The target is a MafI family immunity protein.

Target sequence: MDWDELNGKLRGVVLEVAHLLLPAEVQDIWEYIDYDEPGLAFETLCTQLHEHDSVVSADTVGRLREVGSAMDLEPRQWQILRVSN

Starting nanobody, numbered sequentially along the chain: QVQLQESGGGLVQPGGSLRLSCAASGSTSSIFLMGWYRQPPGKQREWVATIVGDGETGYADSVKGRFAISRDNAKNTVYLQMNDLKPEDTAVYYCNARRRTGESWGQGTQVTVSS

Modelled complex:
Amino acid sequence: MDWDELNGKLRGVVLEVAHLLLPAEVQDIWEYIDYDEPGLAFETLCTQLHEHDSVVSADTVGRLREVGSAMDLEPRQWQILRVSN
Amino acid sequence: QVQLQESGGGLVQPGGSLRLSCAASGSTSSIFLMGWYRQPPGKQREWVATIVGDGETGYADSVKGRFAISRDNAKNTVYLQMNDLKPEDTAVYYCNARRRTGESWGQGTQVTVSS
């Protein structure tokens, strides 16, 4: 997965779950991607979804797994999220 | 302060189309997200679609392929094109704008899909 593809996939997930997050959180995450910090963006996204006790779809977790694995990030970041049926 | 004004709702038959509009006014330069939510009768408000200031879009699974969110680059106006409408799309549709410091909501516009 190249850098542009990774950022595109990450941006897509952020938009699909933005409604579960506070405005400042979404803007921070988006800016991290814009400033070449996709690892920080990903970590912040997963952390804030967890802190809000958000419920996400299995498809969303699958997209997070794909992006996180491509960046060699710790799997726990997406594995702790609550998943809907 | 940001003020949002929705328009374009109405009664339509299944399979029909509507286009909703949302005009933003006031302190609009800091808006980074605009989106649409809906509240079906007797249910909680649910997210429908979002557009970021740079044009990226996202959709709820229930509307993907049928709804399209867009914006007018010259104005802080977003649109929701709704195609292939179904009775379950019946709801009050709300426009939302997000800034770092908070969010603003429109008054809502009724969409009714009934045969």
């Amino acid at each position: 997965m190249d850098w542009d593809e990774l950022n595109g996939k990450l941006r897509g997930v952020v938009l699909e779950v933005a409604h579960l997050l506070l405005p400042a959180e979404v803007q921070d995450i988006w800016e991290y991607i814009d400033y070449d910090e996709p690892g920080l963006a990903f970590e912040t996204l997963c952390t804030q979804l967890h802190e809000h006790d958000s419920v996400v779809s299995a498809d969303t977790v699958g997209r997070l797994r794909e992006v996180g694995s491509a960046m060699d990030l710790e799997p726990r970041q997406w594995q702790i999220l609550r998943v809907s049926n | 302060q940001v003020q949002l004004q929705e328009s374009g709702g109405g009664l339509v038959q299944p399979g029909g189309s509507l286009r909703l509009s949302c005009a933003a006014s006031g302190s609009t330069s800091s808006i980074f997200l605009m989106g649409w939510y809906r509240q079906p009768p007797g249910k909680q408000r649910e997210w429908v679609a979002t557009i970021v200031g740079d044009g990226e879009t996202g959709y709820a699974d229930s509307v993907k392929g049928r709804f399209a969110i867009s914006r007018d680059n010259a104005k802080n106006t977003v649109y929701l094109q709704m195609n292939d409408l179904k009775p379950e799309d019946t709801a009050v549709y709300y426009c939302n704008a997000r800034r770092r410091t908070g969010e603003s909501w429109g008054q809502g516009t009724q969409v009714t899909v009934s045969s």

All structures and binding effects here are computed rather than measured, and may be mistaken.

Does F32→Y, in the binder's CDR1, make the association with the target less stable?

Result: Yes, it is predicted to be far less stable. F32 rests against the target's helical residues V26 and Q27, while the tyrosine variant cannot be placed on the target with confidence. The only addition is a hydroxyl, so perhaps this spot lacks room or a polar partner for it. The starting design remains the reference, the best design so far.

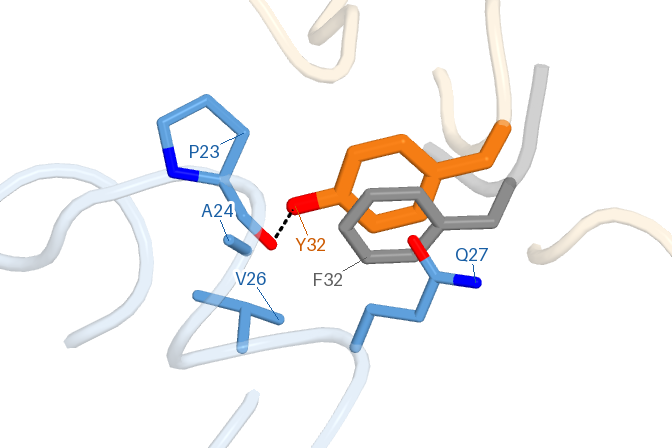
F32→Y near target P23, A24, V26 and Q27, with the old side chain in gray, the new one in orange and target residues in blue. These views use one predicted model apiece and draw its polar contacts as dashes; only those that persist from model to model count as bonds in the text.

Does R100→Y, in CDR3, leave the target bound more firmly than the reference does?

Result: Yes, more firmly, by prediction. The arginine touches target A24 and forms salt bridges with D28 and E31. Tyrosine gives up those bridges but lies along A24, Q27 and D28, hydrogen-bonds to D28, and makes a backbone-to-backbone hydrogen bond with A24. A ring that covers the helix while keeping a polar link to D28 may repay the lost charge. This variant becomes the reference.

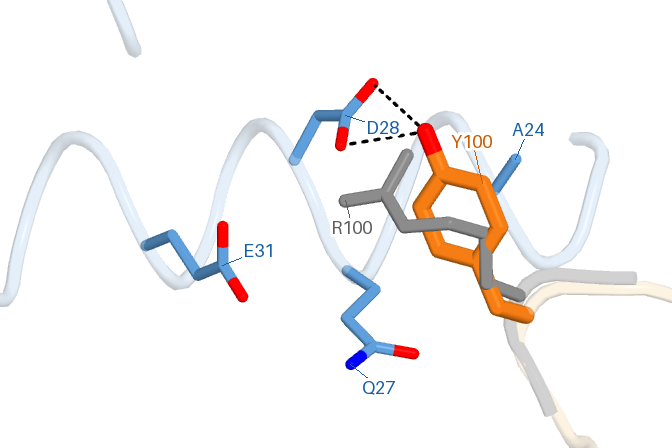
R100→Y beside target A24, Q27, D28 and E31.

A quick one: does V52→S, in CDR2, make the binder bind better?

Result: No, predicted binding stays about the same. Serine touches target W30, as valine does, while the binder's F32 trades its contact with W30 for one with P23. The larger, greasier valine seems dispensable here, but with no gain we keep it.

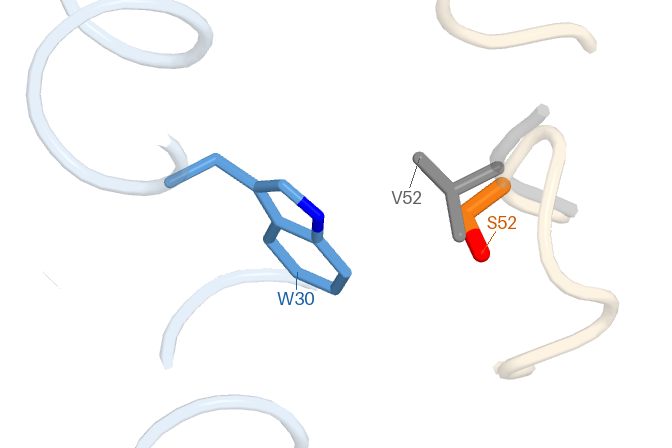
V52→S beside target W30.

Suppose we can afford only variants that improve binding. Does E56→R, in CDR2, qualify?

Result: It doesn't; predicted binding drops sharply. The glutamate lies against target W30, and with arginine the complex has no reliable modelled arrangement. The mutation reverses a charge and lengthens the side chain, but there are no new contacts to tell us whether either matters. The reference is unchanged.

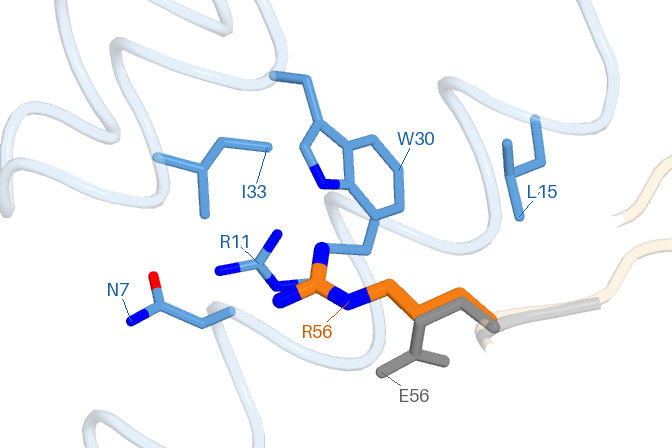
E56→R, laid onto the earlier design's pose, with target N7, R11, L15, W30 and I33.

Can you tell whether T57→A, in CDR2, makes this a weaker binder?

Result: Not weaker; it is predicted to be stronger. Threonine and alanine both only graze target L15, so the contacts do not explain the gain. Shedding a branched, polar side chain might help the loop settle, though that is a guess. A57 joins Y100 in the new reference.

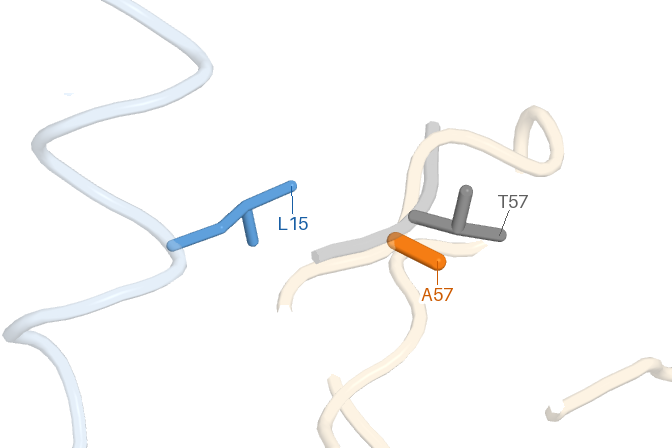
T57→A near target L15.

Does G102→D, in CDR3, destabilize the association?

Result: No, computed stability is about the same. Glycine just brushes target P23, and so does aspartate. The new charge finds no partner, which suggests a position at the rim of the interface. We keep G102.

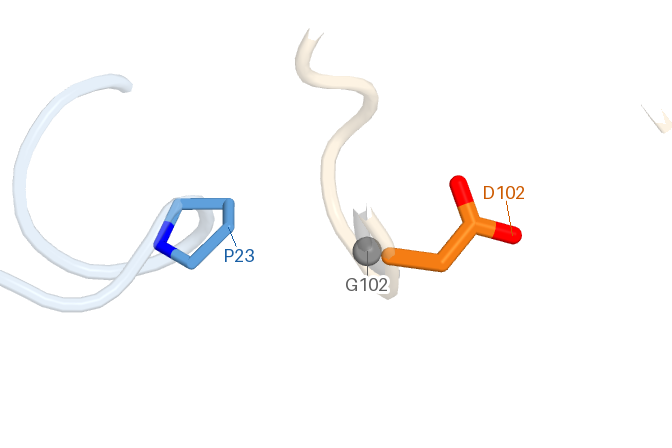
G102→D near target P23.

What about Y100→K in CDR3: is the target held more firmly than by the reference?

Result: No, the prediction is a looser hold. Lysine still touches target A24 and Q27, and gains a salt bridge with D28 and a backbone hydrogen bond to Q27. It loses the tyrosine's close fit against D28 and its backbone bond with A24. A salt bridge to D28 alone seems too little compensation, and Y100 stays.

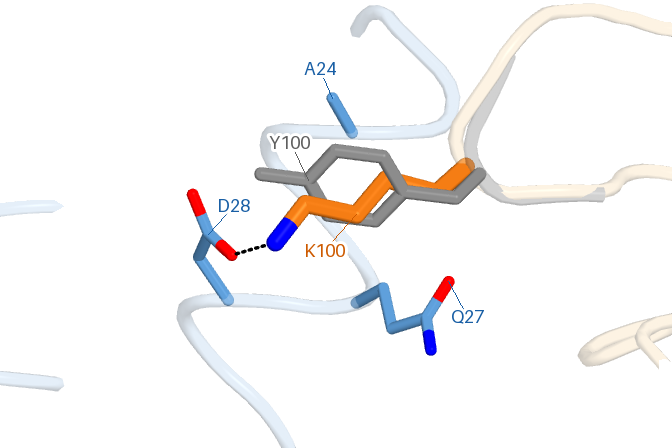
Y100→K beside target A24, Q27 and D28.

Does F32→R, in CDR1, improve binding?

Result: No, binding is predicted to be much worse. In the reference, the phenyl ring sits against target P23, V26 and Q27; with arginine, no trustworthy placement emerges. As with tyrosine, a polar group has been brought to a largely nonpolar patch, which may be the difficulty. We keep F32.

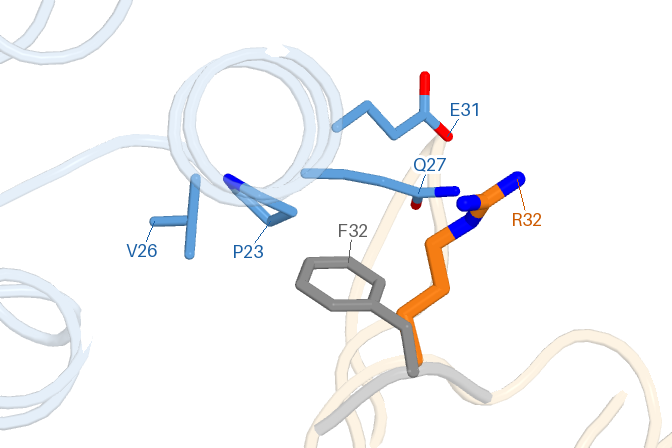
F32→R, laid onto the earlier design's pose, with target P23, V26, Q27 and E31.

If only gains in binding earn a place in our budget, does A57→N in CDR2 earn one?

Result: It doesn't; predicted binding goes down. Asparagine, like alanine, hardly reaches target L15. Elsewhere, the binder's W47 gains contact with L15 and its L33 loses contact with target V26, hinting at a small shift in fit. Alanine has now outdone both threonine and asparagine, so a small side chain may suit this position. A57 stays.

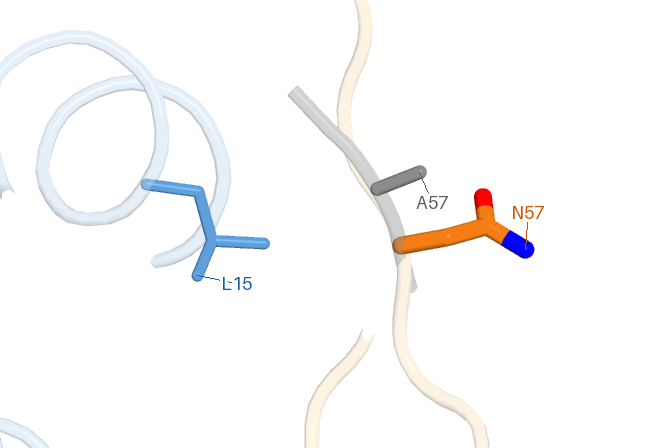
A57→N near target L15.

Would you say Y100→H, in CDR3, weakens the binder?

Result: Yes, it is modelled as a far weaker binder. Histidine keeps touching target A24 and Q27, but it loses all contact with D28, along with the backbone bond to A24. An aromatic ring is apparently not enough, and the shorter histidine may fall short of where the tyrosine hydroxyl reaches. The reference stands.

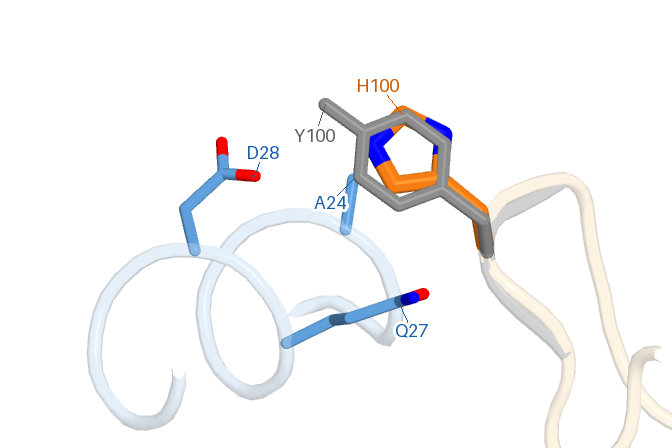
Y100→H beside target A24, Q27 and D28.

Does Y100→G, at the same CDR3 position, make the complex less stable?

Result: Yes, much less stable, according to the prediction. Glycine retains the backbone bond with target A24 and adds one to Q27, but has no side chain to cover the helix or reach D28. Backbone bonds alone appear unable to do this position's work, so we keep the tyrosine.

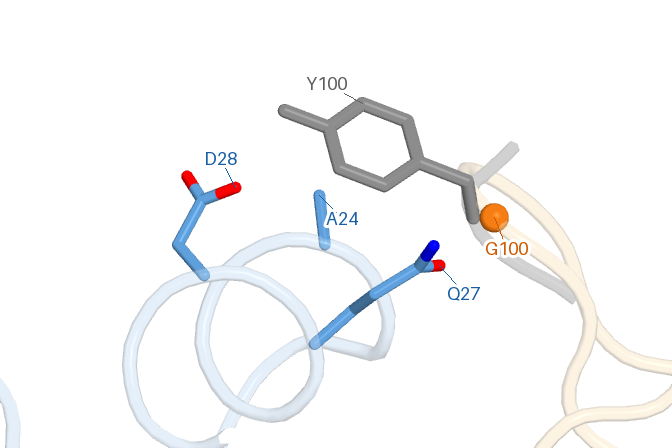
Y100→G beside target A24, Q27 and D28.

Now take E56→R together with G58→A, both in CDR2. Is the target bound more firmly than by the reference?

Result: Yes, the pair is predicted to bind more firmly. Where E56 touches target W30, R56 stretches across R11, L15 and W30, although this brings its positive charge near that of R11. Where G58 only skims L15, A58 nestles against L15 and E16. The binder's L33 loses its contact with target V26.

Wider coverage around L15 plausibly outweighs the costs. Recall, though, that E56→R alone did very badly in a binder that still had T57, so its effect appears to depend on its neighbors. G58→A has not been tried alone, and we cannot credit either mutation separately. Both enter the reference.

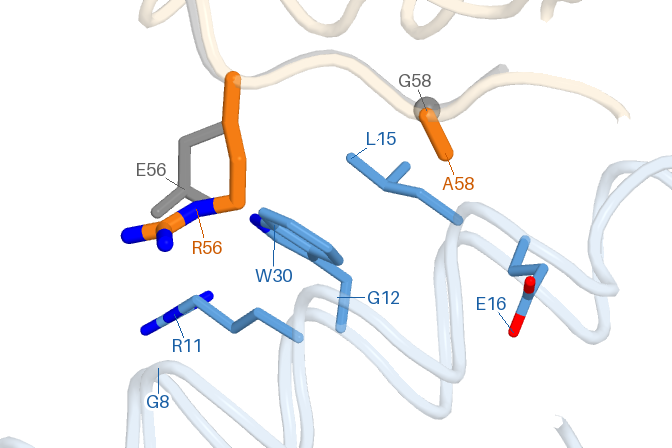
E56→R and G58→A with target G8, R11, G12, L15, E16 and W30.

Another quick one: does Y59→N, in CDR2, help binding?

Result: No, computed binding is about level. Neither tyrosine nor asparagine makes lasting contact with the target, which probably explains why losing a whole ring matters so little. We keep Y59.

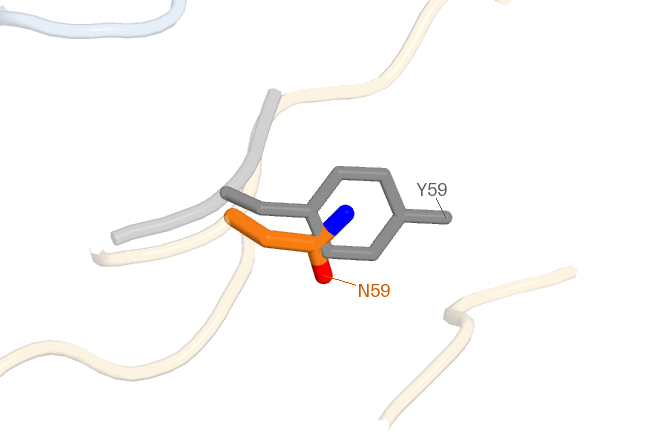
Y59→N, with no target residue close enough to be drawn.

Again we can pay only for better binding. Does A58→P, in CDR2, make the cut?

Result: It doesn't; predicted binding falls steeply. Alanine touches both target L15 and E16, whereas proline keeps only L15, and the binder's framework residue K64 loses its salt bridge with E16. Proline restricts the backbone and lacks an amide hydrogen, so it may distort this stretch enough to disengage E16. A58 stays.

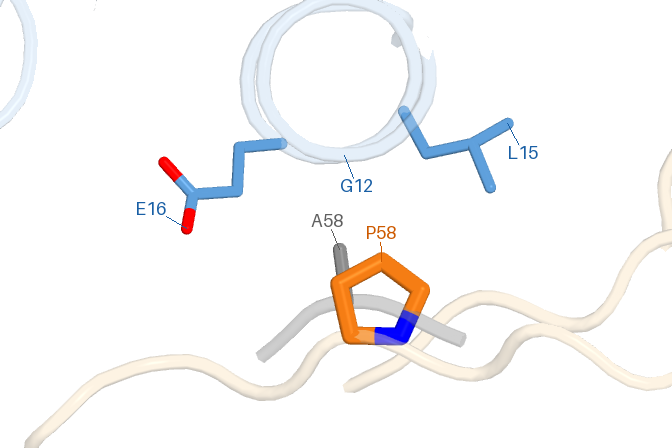
A58→P with target G12, L15 and E16.

Might F32→R in CDR1, combined with R99→Y in CDR3, make a weaker binder?

Result: Yes, a much weaker one in the prediction. F32 lies against target V26, Q27 and W30. Arginine touches and hydrogen-bonds to Q27 but gives up the hydrophobic V26 and W30. At position 99, a glancing contact with P23 and Q27 shrinks to P23 alone, and the neighboring Y100 no longer rests on target D28. The earlier result with F32→R makes that mutation the likelier cause, but R99→Y is untested alone. Neither is carried forward.

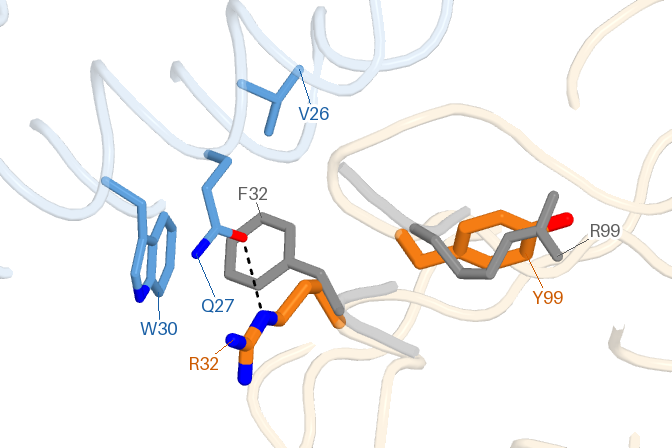
F32→R and R99→Y with target V26, Q27 and W30.

Is the association less stable with Y100→I in CDR3?

Result: Yes, predicted stability is far lower. Isoleucine touches target A24 and Q27 but, like histidine, loses D28 and the backbone bond with A24. Hydrophobic bulk seems a poor substitute for a side chain that can bond to the aspartate. Y100 remains.

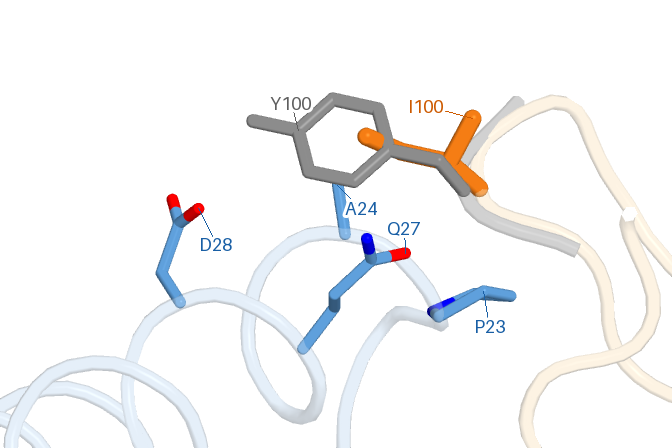
Y100→I with target P23, A24, Q27 and D28.

Does Y100→R, restoring the original CDR3 residue, hold the target more firmly than the reference does?

Result: No, just about as firmly, by prediction. Arginine loses the tyrosine's backbone bond with target A24 and its snug fit against D28. It still touches A24 and Q27, makes a backbone hydrogen bond to Q27, and forms salt bridges with both D28 and E31. Reaching E31 may be why it fares better than lysine. Tyrosine beat arginine before CDR2 was changed, so its advantage seems to depend on the rest of the binder. We keep Y100.

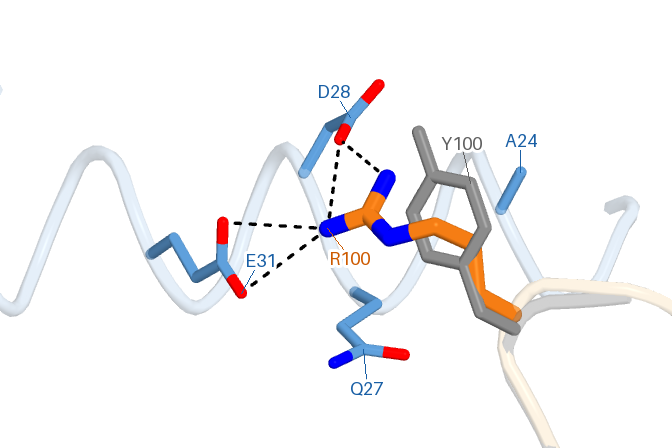
Y100→R beside target A24, Q27, D28 and E31.

The best design overall carries E56→R, T57→A, G58→A and R100→Y. It is predicted to bind far better than the starting nanobody, with a confidently modelled interface.

Final sequence: QVQLQESGGGLVQPGGSLRLSCAASGSTSSIFLMGWYRQPPGKQREWVATIVGDGRAAYADSVKGRFAISRDNAKNTVYLQMNDLKPEDTAVYYCNARRYTGESWGQGTQVTVSS

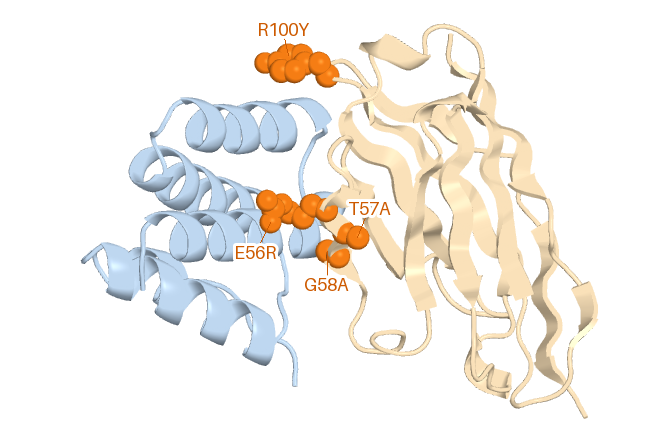
The whole final complex, with the target in pale blue, the binder in pale orange and the side chains that differ from the start as orange spheres.

So what does this target want from a binder? The predictions favor covering its mostly helical surface from R11 to W30. At binder position 100, they favor a long side chain that lies along target A24 and Q27 and bonds to D28: tyrosine, or arginine, which also reaches E31. Lysine does worse, and histidine, isoleucine and glycine, which all miss D28, do far worse. At position 32, they favor phenylalanine against target V26, Q27 and W30, and argue against tyrosine or arginine.

In CDR2, they favor R56 across target R11, L15 and W30 when it comes with alanines at 57 and 58. Avoid making that arginine mutation on its own, and avoid threonine or asparagine at 57 and proline at 58. Positions 52, 59 and 102 tolerate the substitutions tried without benefiting.

The rest of the modelled interface comes from binder residues that were never varied: Y37 and W47 against target H19, W47 and K64 at E16, and R98 touching P23 and hydrogen-bonding to the backbone of A18 and L21. Their individual worth is untested, but the design the predictions favor keeps them all.